User: The target is an ACT domain-containing protein from Bacillota, possibly just one domain of it: MVQQLSVFLQNKPGKLAALTRALAEGGIDIRALSIADTTDFGILRLLVSDTAKAKAILDAGNYAAGITGVTVVAVPDVPGGLARVLTLLADGGVDIEYMYSLIGRGEDRAYMVFRVSDEARLLALLEQDGLSTIADAQLGIR

The starting binder is a nanobody: QVQLVESGGGLVQPGRSLRLSCAASGYNLKYADLAWYRQAPGKQRELVASILDENVTKYADSVKGRFTISRDNGKNTVYLQMNSLKPEDTAVYYCNVILRDYWGQGTQVTVSS

The predicted pose of the binder on its target:
Amino acid sequence: MVQQLSVFLQNKPGKLAALTRALAEGGIDIRALSIADTTDFGILRLLVSDTAKAKAILDAGNYAAGITGVTVVAVPDVPGGLARVLTLLADGGVDIEYMYSLIGRGEDRAYMVFRVSDEARLLALLEQDGLSTIADAQLGIR
Amino acid sequence: QVQLVESGGGLVQPGRSLRLSCAASGYNLKYADLAWYRQAPGKQRELVASILDENVTKYADSVKGRFTISRDNGKNTVYLQMNSLKPEDTAVYYCNVILRDYWGQGTQVTVSS
Repeated sequence: MVQQLSVFLQNKPGKLAALTRALAEGGIDIRALSIADTTDFGILRLLVSDTAKAKAILDAGNYAAGITGVTVVAVPDVPGGLARVLTLLADGGVDIEYMYSLIGRGEDRAYMVFRVSDEARLLALLEQDGLSTIADAQLGIR
Repeated sequence: QVQLVESGGGLVQPGRSLRLSCAASGYNLKYADLAWYRQAPGKQRELVASILDENVTKYADSVKGRFTISRDNGKNTVYLQMNSLKPEDTAVYYCNVILRDYWGQGTQVTVSS
């Protein structure tokens, strides 16, 4: 599992900019980012270069933030590559709670973050289809 | 078929406590983002508390320090512990799966002498 930061974000102008600036001032590089907005708040999900340091920076800024595990899958970066993976999961009965991409890579691979209902089943399905997961170190995450 | 069923509401005196439960069937709450909302007569529904699948919590200012949201994934249930209840907490309380249109029927909480 790869470590993800999840952060409650107020629905106010400039809050995301301030958060990302605080991370940048602490030397934190953002590898992936996703925002889900509700009427009442935003949910910001991040993969960062140094999870523990980023968490400390966010805590010092009085952000409500937590760390959890997510799965990163290397998907063929060709037409239909993602659709094939999503079909594999649907046929295998794996429910996706959310997903998002890492900022782009060359070498014909796209890295996709998954939070799923059954990780063991996800891993089994990926192995059957010759797909692999990616570890923190392979993403440059310390 | 997804169902959310709230329970634990009732009539209580000011200063007392209640614990609300929301049990889910047909949907696994373990990885879900969850919220409690409330609606008082003549008012808009308002967010009370939320908990992300990462167990990060956030509270409305009016309930912070008095209310606690939690989950028990083994029972597929989310809770709202409500301490130091006030008359202004009187409302129908609803649980919700955030960003999904899954809502319970609501449970009435009435705080009055």

Where does it sit?

Reply: Mostly against the target's strands and nearby loops. Binder CDR2 covers a hydrophobic patch around target F8 and I43, while framework residues meet target D40 and F41. Binder D33 and E54 form salt bridges with target R45, binder D53 with target R115, and binder R100 with target E97. Numbering is sequential along each chain and follows no antibody scheme.

All structures and changes in binding described here are computed, and none is confirmed by measurement. Each round is compared with the working design, meaning the best so far.

User: The first round is L99M, in CDR3. What happens?

Reply: Binder L99 rests against target T38. The replacement is predicted to be harmless but brings no gain, so leucine stays. Methionine touches target A36 instead, apparently an even trade.

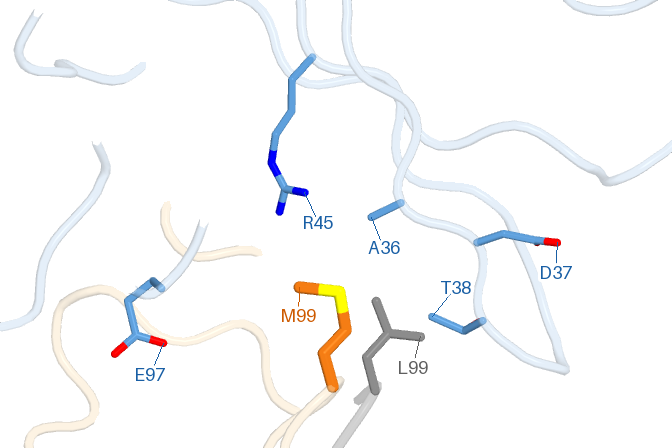
L99M near target A36 and T38, with the old side chain gray, the new one orange and target residues blue. The close-ups each come from a single predicted structure, whose polar contacts are dashed; the text goes by what most predictions agree on, which may be fewer bonds.

User: What about D33F, in CDR1?

Reply: Binder D33 pairs with target R45. With phenylalanine the modelled interaction gets weaker. The binder cannot be placed reliably, so there are no new contacts to read, but losing the charge opposite that arginine is a plausible cause.

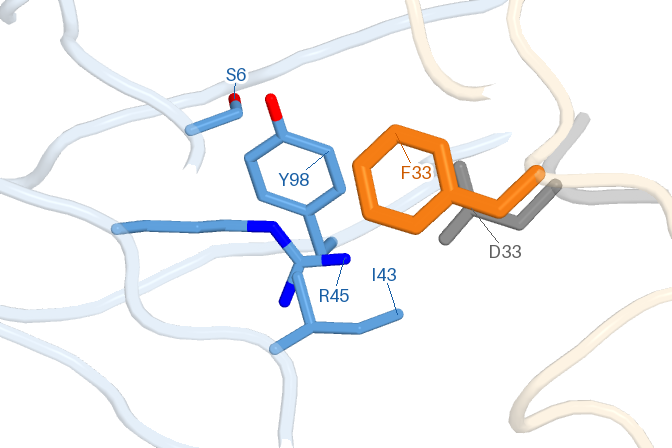
D33F with target S6, I43, R45 and Y98.

User: And D33K?

Reply: This starts from the same salt bridge to target R45. It is computed to be unfavorable, again without a dependable binding geometry. Lysine would probably repel the arginine, and both replacements remove the acid, which suggests that the negative charge matters. D33 stays.

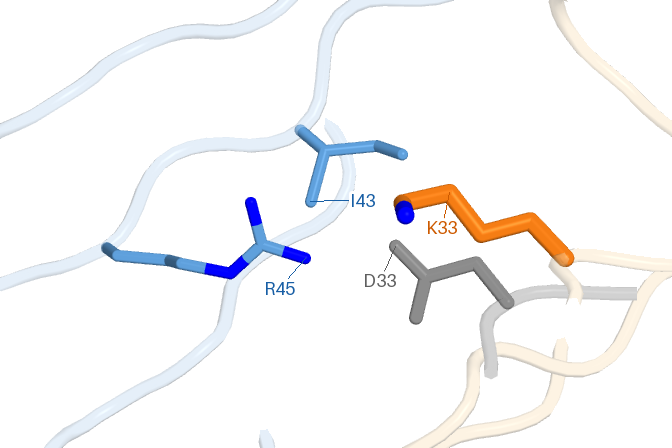
D33K with target I43 and R45.

User: How does Y27H fare in CDR1?

Reply: Binder Y27 hydrogen-bonds to target E97. Histidine comes out level in the prediction and is not adopted. It only grazes target D95 and E97, while binder S50 loses its contact with target F41 and binder E54 its bond to target Q4. These contacts seem to count for little.

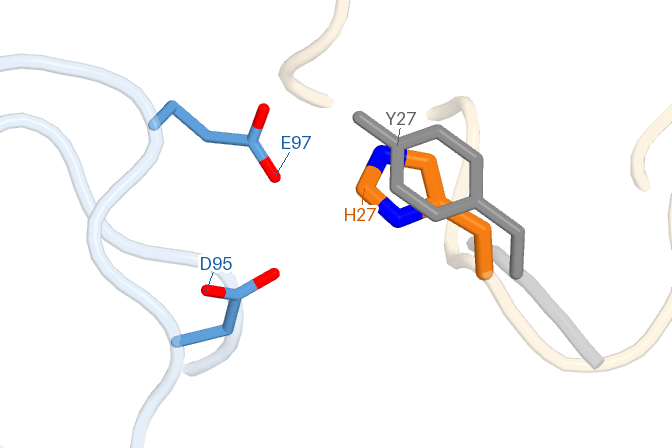
Y27H with target D95 and E97.

User: What does L99V do?

Reply: It shortens the leucine lying against target T38. Predicted binding is essentially unchanged, and L99 stays. Valine makes no lasting contact with the target, so this position probably contributes little.

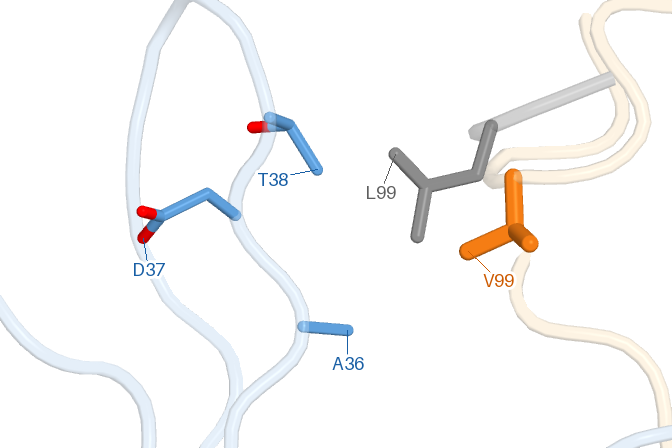
L99V with target A36, D37 and T38.

User: And N28I, in CDR1?

Reply: Binder N28 just brushes target S117. The modelled interaction gets stronger, and N28I enters the working design. Isoleucine touches S117 just as lightly, but CDR2 rearranges. Binder D53 gains a hydrogen bond to target S6, a salt bridge to R45 and contact with T68, while binder E54 releases target Q4 and S6. The benefit may therefore be indirect, through how the loops settle.

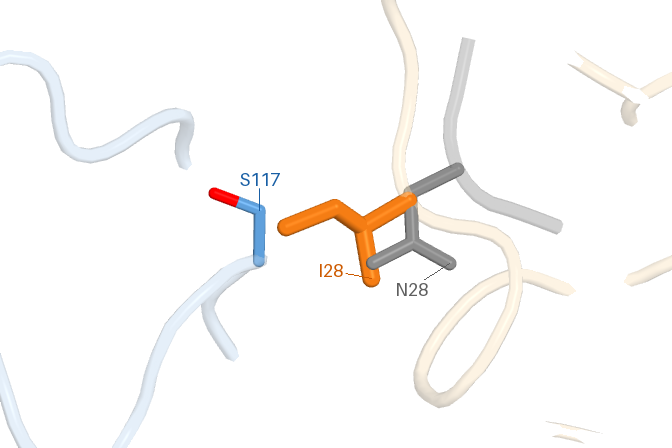
N28I with target S117.

User: What about reversing a nearby charge with K30E?

Reply: Binder K30 has only a glancing contact with target R115. The replacement is predicted to be harmful, so lysine stays. Glutamate finds no stable partner, binder D53 loses its bridge to target R45, and binder N55 loses a hydrogen bond to the backbone of target I67. An arginine nearby evidently does not guarantee that an acid fits, and the cost may lie in CDR2.

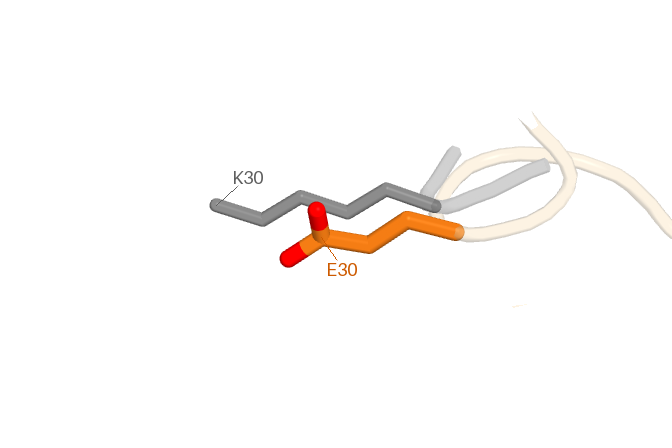
K30E, with no target residue close enough to draw.

User: What happens with R100H, in CDR3?

Reply: Binder R100 forms a salt bridge with target E97 and a hydrogen bond to the backbone of target I96. Histidine comes out far behind in the prediction, with no trustworthy placement of the binder. Being shorter and mostly uncharged, it probably cannot reproduce either interaction. R100 stays.

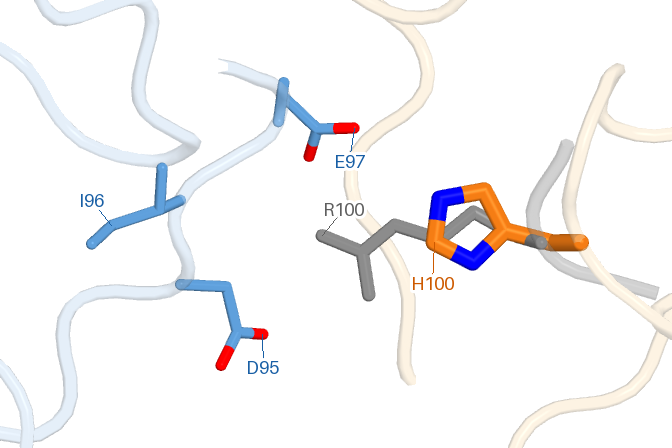
R100H with target D95, I96 and E97.

User: And Y31N, in CDR1?

Reply: Binder Y31 lies across target R115, V116 and S117. The replacement is computed to be favorable and joins N28I in the working design. Asparagine still leans on R115, and hydrogen-bonds to target R115, E119 and the V116 backbone. Binder K30 gains a salt bridge to target E119, although binder R100 loses its bridge to target E97. This polar patch seems to prefer a compact amide, which can both donate and accept hydrogen bonds, to a large ring.

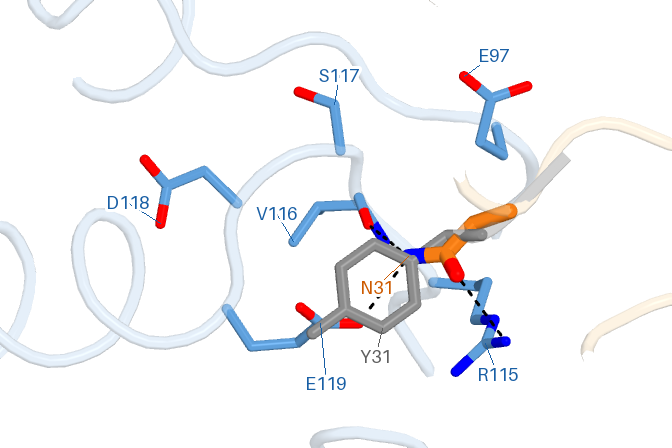
Y31N with target R115, V116, S117 and E119.

User: How about V56I, in CDR2?

Reply: Binder V56 nestles against target F8, A65 and G66. The modelled interaction gets much weaker, so valine stays. Isoleucine touches the same residues, but binder D53 loses target S6, R45 and T68, while binder E54 returns to target Q4 and S6. The extra carbon may push the loop out of the arrangement that appears with N28I.

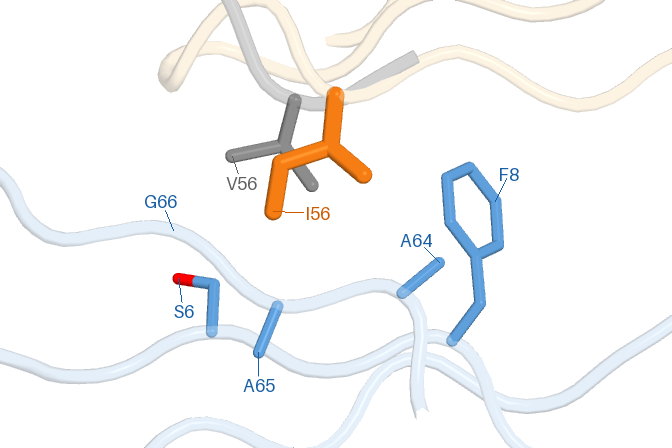
V56I with target F8, A65 and G66.

User: What does N31D do?

Reply: Binder N31 hydrogen-bonds to target R115, E119 and the V116 backbone. Aspartate is predicted to be harmful, and N31 stays. The acid forms a salt bridge with R115, but the bonds to E119 and V116 disappear, as does the bridge from binder K30 to target E119. The likely reason is that aspartate lacks the amide's donor and repels E119.

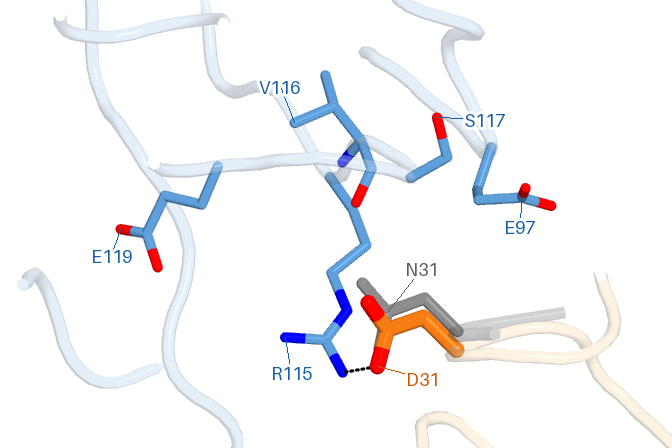
N31D with target R115, V116 and E119.

User: And I28F?

Reply: Binder I28 skims target E97 and S117. Phenylalanine comes out behind in the prediction, so isoleucine stays. The ring sits more fully against S117, but binder K30 and N31 lose their bonds to target E119, and binder D53 its bond to target S6. The added bulk may displace more useful polar contacts.

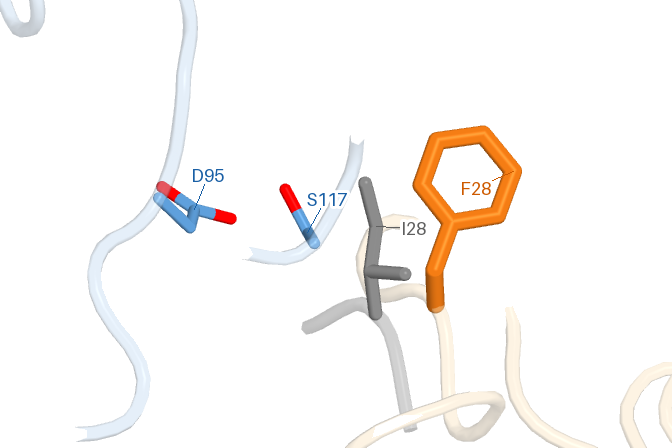
I28F with target D95 and S117.

User: What about L52I, in CDR2?

Reply: Binder L52 covers target F8 and I43. The replacement is predicted to be helpful, so the working design becomes N28I/Y31N/L52I. Isoleucine keeps both partners, and neighboring binder D53 now presses against target S6 and Y98. Branching closer to the backbone may seat the loop better while preserving the hydrophobic contact.

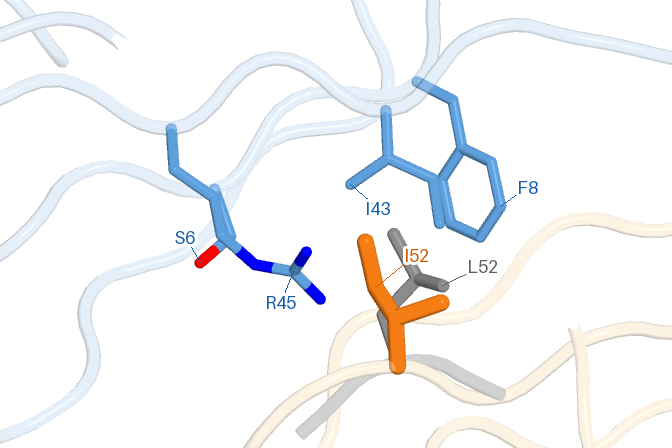
L52I with target S6, F8, I43 and R45.

User: How does A32I fare in CDR1?

Reply: Binder A32 scarcely reaches target E97. The computed effect is neutral, and alanine stays. Isoleucine has no persistent target contact. Elsewhere, binder D53, E54 and K58 gain contacts with target Q4, the G69 backbone and A64, respectively, while binder Y27 loses its bond to target E97 and binder K30 and N31 lose theirs to target E119. Gains in CDR2 may offset losses in CDR1.

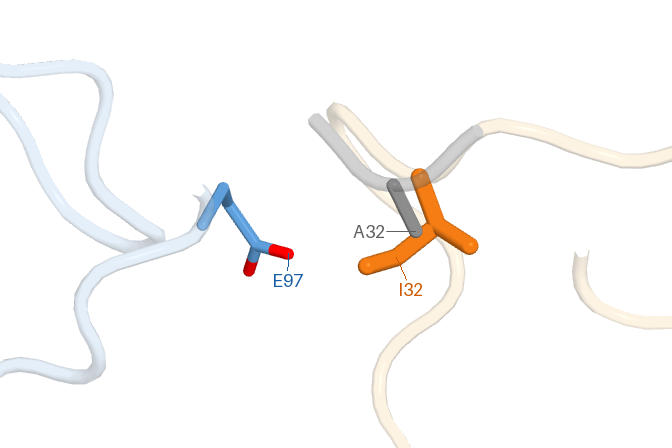
A32I with target E97.

User: And V56E?

Reply: Binder V56 still sits against target F8, A65 and G66. Glutamate is computed to be strongly unfavorable, so valine stays. Of those partners it keeps only G66. Binder S50 shifts from target F8 to F41, which binder K58 also picks up, and binder K30 and N31 lose their bonds to target E119. Charge probably suits this nonpolar patch poorly, and V56I suggests that size matters too.

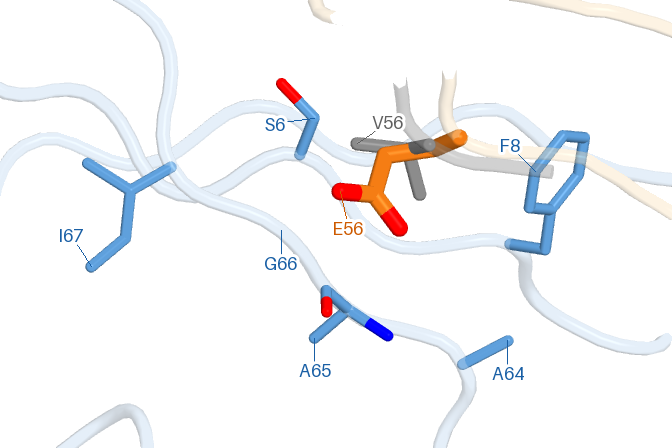
V56E with target F8, A65 and G66.

User: What happens with Y27F?

Reply: This removes the hydroxyl from binder Y27, which hydrogen-bonds to target E97. The modelled interaction stays about as strong, and tyrosine is retained. Phenylalanine has no consistent target contact, and binder E54 loses a salt bridge it has by now formed with target R115. As with Y27H, the bond to E97 looks dispensable.

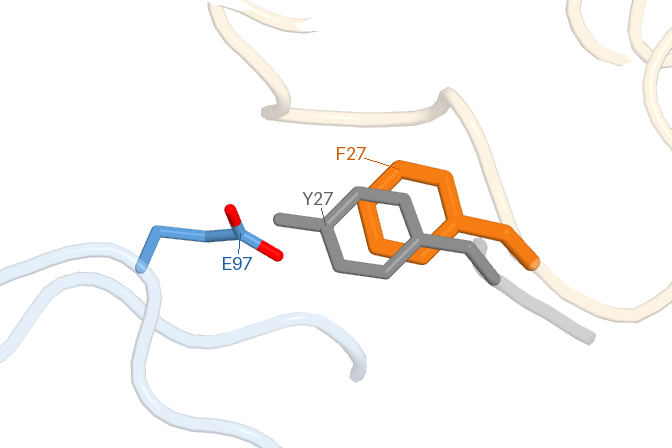
Y27F with target E97.

User: Which design is best overall?

Reply: N28I/Y31N/L52I comes out far ahead of the start in the prediction, with moderate confidence in its interface. Its sequence is: QVQLVESGGGLVQPGRSLRLSCAASGYILKNADLAWYRQAPGKQRELVASIIDENVTKYADSVKGRFTISRDNGKNTVYLQMNSLKPEDTAVYYCNVILRDYWGQGTQVTVSS

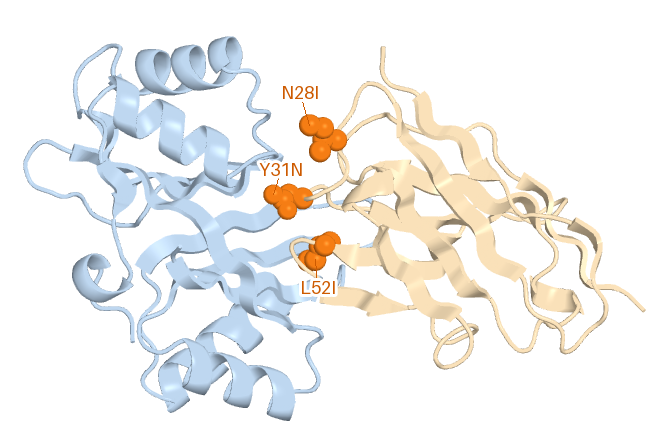
The final complex, with the target pale blue, the binder pale orange and the N28I/Y31N/L52I side chains as orange spheres.

User: So what does this target want from a binder?

Reply: The predictions favor closely fitting hydrophobic side chains around target F8, with isoleucine at binder position 52 and valine at 56. Beside them, they favor acids facing target R45, supplied by binder D33 and D53, although the role of D53 is inferred from contacts alone.

Near target R115 and E119, they favor a neutral amide at binder position 31 and lysine at 30. Isoleucine at 28 appears to help indirectly, and arginine is preferred at 100, where it reaches the backbone of target I96. Binder positions 27, 32 and 99 tolerate the replacements tried without gaining from them.

The predictions argue against removing the acid at binder position 33, adding one at 30 or 31, or placing a bulky ring at 28. Their largest penalties fall on histidine at 100 and on a larger or charged side chain at 56.